The target is the delta subunit of ATP synthase from the PVC group of bacteria, possibly just one domain of it.

Target sequence: MSANQLAERYGRALWLLAEQQAQPHNCVEELKGLAALIERTPELRDCLDNPTIPVNAKQAVLDKIAAPWLQPLTRNFVSLLLRNRRAALLAKIAQVLEAKRDAAEGLLKVQVASALPMAAAEETDLQRRLSRWLNKKVQLQVTQMPELLVGIIIRVGDHLIDGSGRGQIARLREVLST

The starting binder is a 64-residue miniprotein with two helices: MLSKKEKKILKLMKSFEKDLQAMYKEYEEFIEKNKLSKKEIKIYAKFFRKELFKKLDLYAEKAQ

Predicted starting complex, target first:
Amino acid sequence: MSANQLAERYGRALWLLAEQQAQPHNCVEELKGLAALIERTPELRDCLDNPTIPVNAKQAVLDKIAAPWLQPLTRNFVSLLLRNRRAALLAKIAQVLEAKRDAAEGLLKVQVASALPMAAAEETDLQRRLSRWLNKKVQLQVTQMPELLVGIIIRVGDHLIDGSGRGQIARLREVLST
Amino acid sequence: MLSKKEKKILKLMKSFEKDLQAMYKEYEEFIEKNKLSKKEIKIYAKFFRKELFKKLDLYAEKAQ
Repeated sequence: MSANQLAERYGRALWLLAEQQAQPHNCVEELKGLAALIERTPELRDCLDNPTIPVNAKQAVLDKIAAPWLQPLTRNFVSLLLRNRRAALLAKIAQVLEAKRDAAEGLLKVQVASALPMAAAEETDLQRRLSRWLNKKVQLQVTQMPELLVGIIIRVGDHLIDGSGRGQIARLREVLST
Repeated sequence: MLSKKEKKILKLMKSFEKDLQAMYKEYEEFIEKNKLSKKEIKIYAKFFRKELFKKLDLYAEKAQ
């Protein structure tokens, strides 16, 4: 079972438990917060990933750092991950939980890469038009990529709308370099 | 599994992508043929964006 498949399994199980206890929002935010802390703290990440460090020592570190702001469900889930030596999956599991919360709220995150800067009014217009098409609330994440010339790339989940020359140019370069 | 509505939206995404790629090719060819300056390309990119928004409206209606 791949790491992504395993993270999906853990995330689904935690999401169902959080819904049953009527605290899915708290659980999502707490796990995201812990994942962000680990990401920005290399010493903590190295500790959790080090197989020579006993699980109870890892638990003690996390209890000291995170216990003040973790609800029991989230804390118990993290303890389960430590006991199963799956702490490295925590960031992926947090992403799975966030996706499930967004789906439950009807929120769809859409990534947009654009050649020119997009003014706030233009982002609002694009968001409104995409929301109408996709029949979901859309949250845009817009980045500028000047190399697109005039084009735009829109990512909706696993689906990509490539309205640029980059895809065709990259394919041509791949063919020429073989 | 995908619902009937979701399958329709995905099919329209592929059509929209083809429309944008055709539109991009026309703009790119015009820019290259006429050797437009950086400032002129910015003006042209605004027209491309307006056309993209029109296409979004059309595809939103098709998805209804």

The site includes a target helix carrying E122, R129 and W133, strands carrying I152 and I161, and loops around L116, V150 and S164. Residues numbered above 100 here belong to the target, and the rest to the binder. No experiment backs these structures or outcomes; all are computed predictions. Each trial is compared with the template, the best design so far.

## Trial 1: Positions 16, 24, 48 and 60

How does binding shift, if at all, with F16W, Y24L, F48V and A60L?

Prediction: It shifts sharply downward. In the template, F16 and Y24 on the first helix rest against W133/I161 and the loops around V150 and S164. On the second, F48 meets V150 and G151, and A60 meets R132 and W133. The variant has no reliable modelled placement. Resizing these side chains together may spoil the fit, but none can be blamed alone.

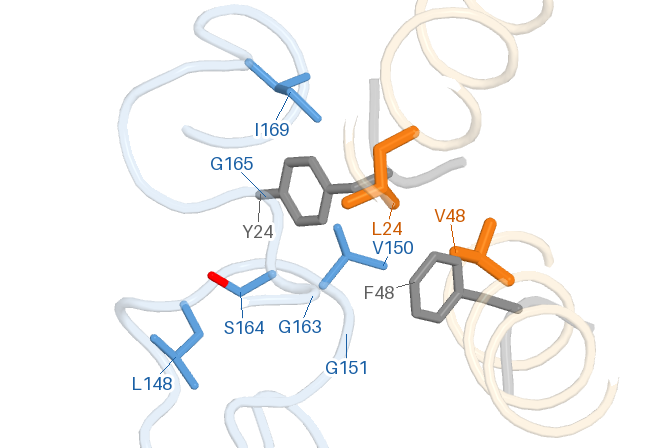
Y24L and F48V near target V150, G151 and S164, with old side chains gray, new ones orange and target residues blue. Throughout, dashed lines are the polar contacts of just the one model drawn; the text goes by what most predictions agree on, which may be fewer bonds.

## Trial 2: Position 63

Does A63F improve binding to the target?

Prediction: No, it makes binding worse. A63, at the end of the second helix, only grazes W133. Phenylalanine packs against it, but L12 loses W133 and F48 loses G151. Despite new contacts from Y24 and E28, the larger ring may unsettle the existing fit.

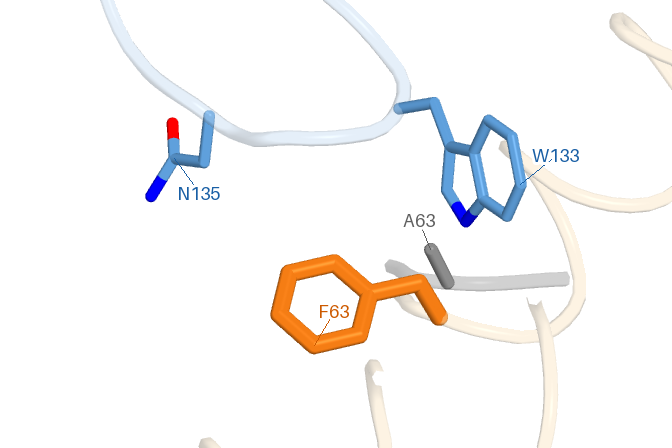
A63F with target W133 and N135.

## Trial 3: Position 56

Could L56I cost the binder some of its grip?

Prediction: No, the grip tightens. On the second helix, L56 lies against R129, L130 and W133; isoleucine keeps R129 and L130. Elsewhere, K5 reaches N135 and E17 stops packing on D162. Branching closer to the backbone may suit this spot, though the contacts do not clearly explain the gain. L56I joins the template.

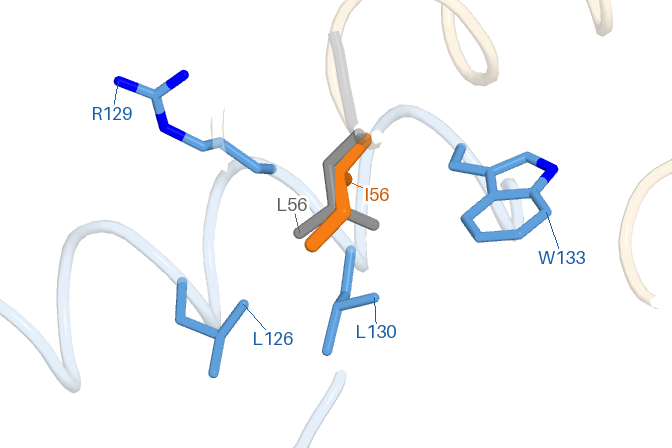
L56I with target R129, L130 and W133.

## Trial 4: Position 53

Does F53D raise, lower or preserve binding?

Prediction: It lowers it greatly. F53, on the second helix, covers D125, L126 and R129. Aspartate forms a salt bridge with R129 but abandons L126 and sits near the like charge of D125. R49 also loses its hydrogen bonds to S114 and L116. Lost packing and repulsion probably outweigh the new charge pair.

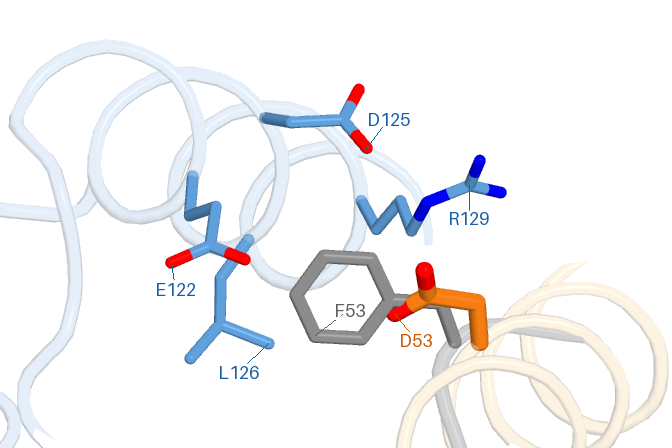
F53D with target D125, L126 and R129.

## Trial 5: Position 10

What shift in binding, if any, follows L10S?

Prediction: Essentially none. L10, early in the first helix, leans on H159, which the small, polar serine hardly reaches. Contacts from K5, I9 and L12 also disappear, suggesting that this end of the helix has some slack. The template keeps leucine.

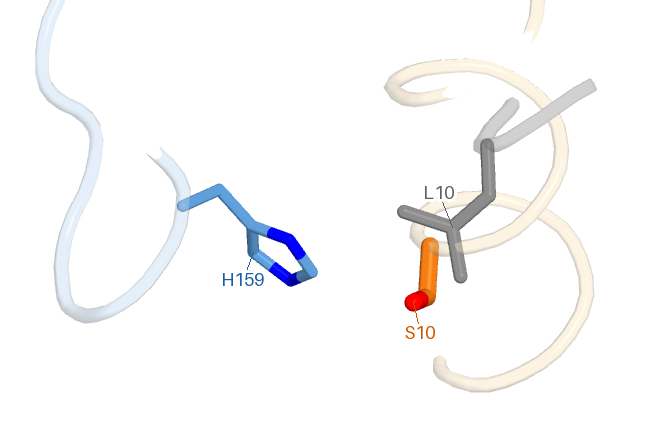
L10S with target H159.

## Trial 6: Position 42

Does K42W improve binding?

Prediction: No, it is roughly neutral. Lysine and tryptophan both touch L116 from early in the second helix. The lysine's hydrocarbon stem may already supply what this contact needs, so the ring adds little. The template is unchanged.

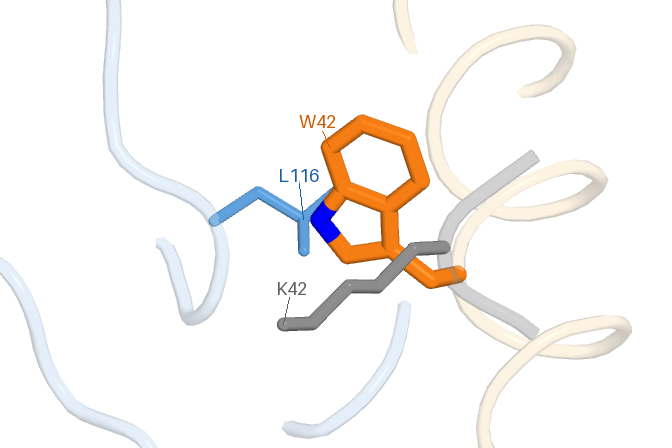
K42W with target L116.

## Trial 7: Positions 41, 46, 53 and 60

Could I41Q, K46G, F53K and A60L together weaken the grip?

Prediction: Yes, it loosens severely. All lie on the second helix, where I41 and K46 only skim V150 and L116, while F53 and A60 sit against the target helix. No dependable bound structure emerges. Glycine may destabilize the binder's helix, lysine replaces a ring near positive R129, and leucine may crowd W133, but these effects cannot be separated.

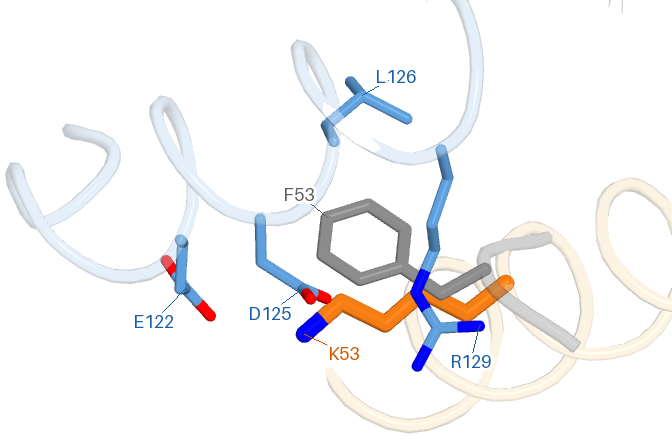
F53K with target D125, L126 and R129.

## Trial 8: Positions 5, 46, 48 and 59

Do K5R, K46V, F48Y and Y59W raise, lower or preserve binding?

Prediction: They lower it steeply. In the template, K5 on the first helix touches N135; on the second, K46 brushes L116, F48 meets V150 and Y59 meets W133. The variant's placement is too uncertain to read contacts from. Enlarged rings could crowd the interface and valine is a poor helix former, but the cause is unresolved.

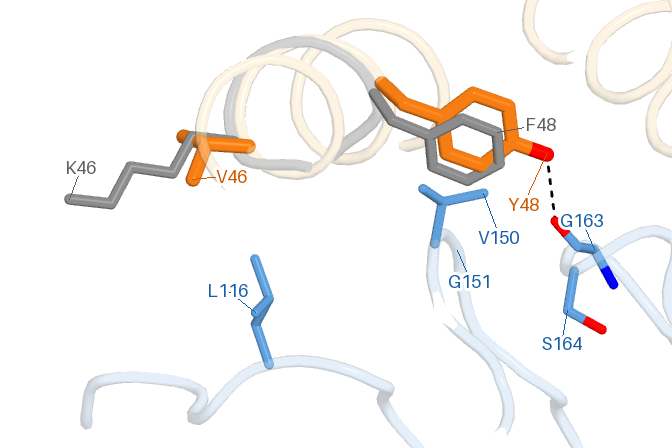
F48Y and K46V with target L116, V150 and G151.

## Trial 9: Position 24

Which way, if any, does binding shift with Y24N?

Prediction: It shifts upward. From the first helix, Y24 lies across V150, G151, S164 and G165. The smaller asparagine keeps touching S164 and hydrogen-bonds to the backbones of G151 and S164. Nearby, E28 forms a salt bridge with R166, and both E28 and I31 reach L149. A compact polar group seems to suit the accessible backbone of these loops. Y24N is carried forward.

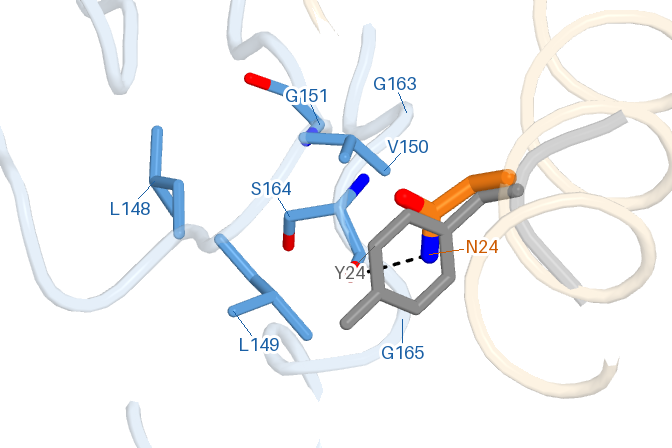
Y24N with target V150, G151, S164 and G165.

## Trial 10: Positions 24, 28, 30 and 44

Does combining N24H, E28I, F30Y and Y44H improve binding?

Prediction: No, it stays about level. Histidine keeps asparagine's bond to the S164 backbone and trades the one to G151 for V150. One turn along, I28 gives up L149 and the R166 salt bridge. Positions 30 and 44 make no lasting target contact before or after. Histidine may fill asparagine's role, although gains and losses could be cancelling. The template stands.

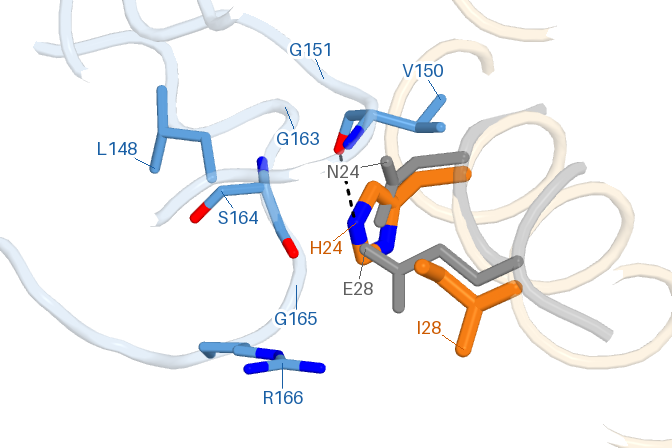
N24H and E28I with target V150, S164 and R166.

## Trial 11: Positions 12, 17, 48 and 56

Could L12D, E17D, F48M and I56V cost the binder some grip?

Prediction: Yes, a great deal. On the first helix, D12 nearly loses leucine's contact with W133, and the shorter D17 loses both I161 and the hydrogen bond to the D162 backbone. On the second, M48 leaves V150 and G151, while V56 keeps R129 and L130 and adds W133. Q21 and N24 also lose hydrogen bonds. The scattered losses plausibly add up, with no single culprit isolated.

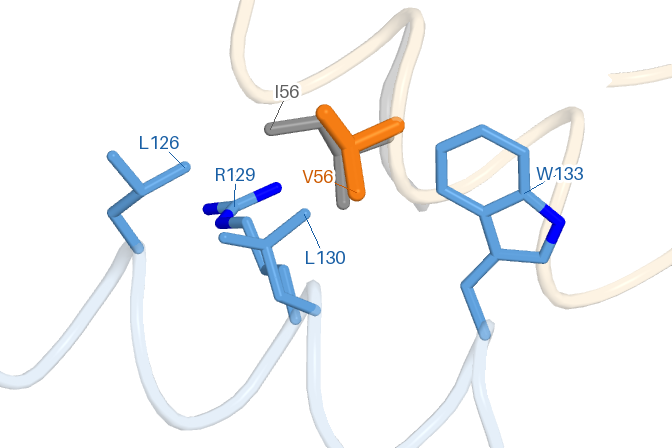
I56V with target R129, L130 and W133.

## Trial 12: Position 52

Does L52A raise, lower or preserve binding?

Prediction: It preserves it. Shortening this second-helix leucine removes its contact with I152, but F48 now reaches I152 and F53 reaches M118, so neighbours seem to compensate. N24 also switches a backbone bond from G151 to G163. The template retains L52.

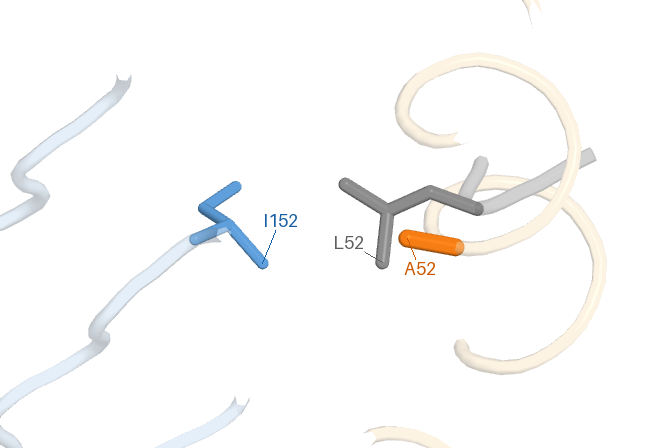
L52A with target I152.

## Trial 13: Positions 5, 52, 53 and 58

How does binding respond to K5R, L52A, F53W and L58Y?

Prediction: It shifts upward. R5 touches N135 as lysine did, A52 nearly lets go of I152, and position 58 on the second helix stays clear of the target. W53 keeps L126 and R129, leaves D125, reaches I152 and hydrogen-bonds to E122. F48 also gains I152, and I56 gains W133. Tryptophan may be using room freed by alanine, which was neutral alone, but its own contribution is not isolated. All four enter the template.

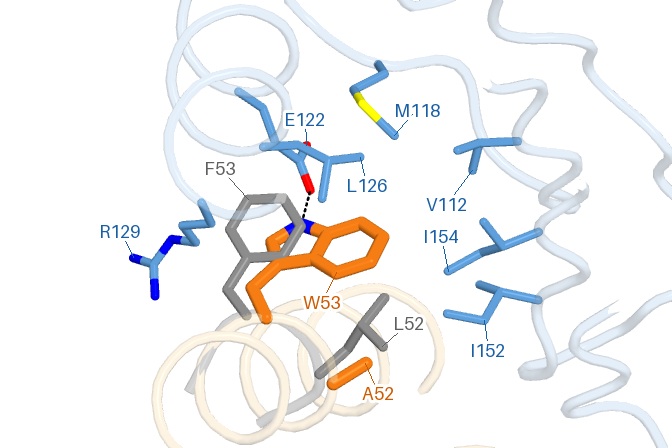
F53W and L52A with target E122, L126, R129 and I152.

## Trial 14: Position 63

Does A63S improve binding?

Prediction: No, it makes little difference. At the tip of the second helix, serine grazes W133 just as alanine does. Unlike phenylalanine, it is presumably small enough to leave the fit undisturbed. Alanine stays.

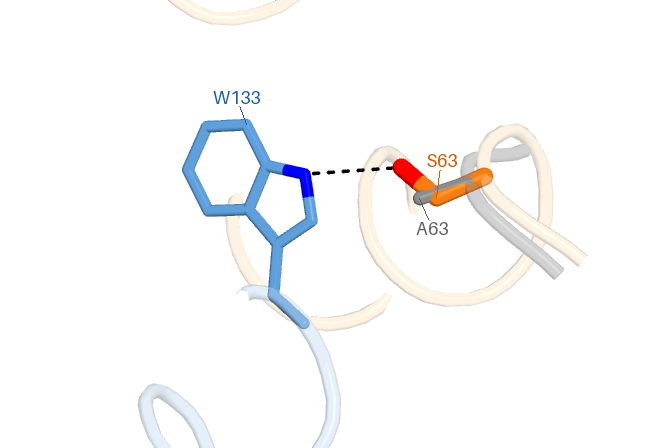
A63S with target W133.

## Trial 15: Position 49

Could R49G weaken the binder's grip?

Prediction: Yes, the grip loosens. From the middle of the second helix, R49 hydrogen-bonds to S114 and the backbones of L116 and P117, pairs with E122 and touches I152. Glycine loses all of this and may make the helix more flexible. A new contact between W53 and M118 apparently cannot compensate, and arginine is kept.

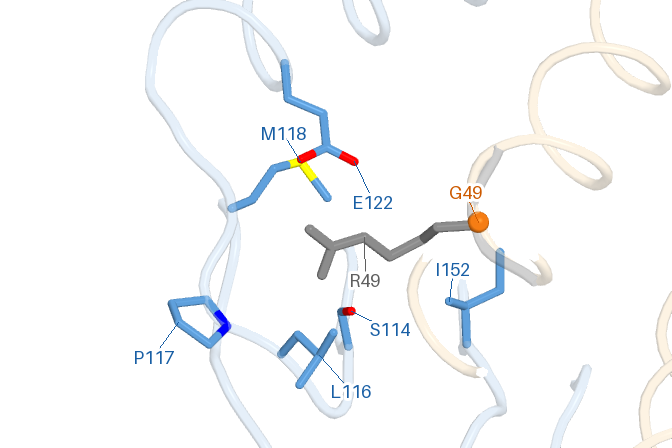
R49G with target S114, L116, P117 and E122.

## What this target wants

The best design comes from trial 13 and carries K5R, Y24N, L52A, F53W, L56I and L58Y. It is predicted to bind far better than the start, with a confidently modelled interface.

Final sequence: MLSKREKKILKLMKSFEKDLQAMNKEYEEFIEKNKLSKKEIKIYAKFFRKEAWKKIDYYAEKAQ

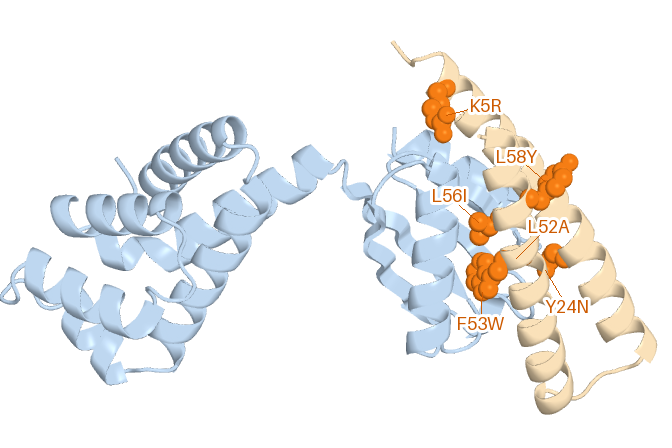
The final complex, with the target pale blue, the binder pale orange and side chains that differ from the start as orange spheres.

The predictions favor a nonpolar core with polar anchors. Binder L12, M13, F16, I56, Y59 and A60 surround target W133, while L20, F48 and W53 meet I152. Many of these are untested individually. Isoleucine is preferred to leucine at 56, and position 53 appears to need a large aromatic, with tryptophan accompanied by alanine at 52.

Among the polar positions, the predictions favor arginine at 49, facing E122 and the L116 loop, and asparagine at 24 beside S164, although its hydrogen bonds do not persist in the final model. E17 and Q21 bond to the D162 backbone, and D57 pairs with R129. Positions 10 and 42 tolerate the substitutions tried.

The modelled results argue against aspartate at 53, glycine at 49 and a bulky ring at 63. Every combination that replaces F48 or introduces A60L also fares much worse, so keeping phenylalanine and alanine there is the cautious choice, even though neither change is tested alone.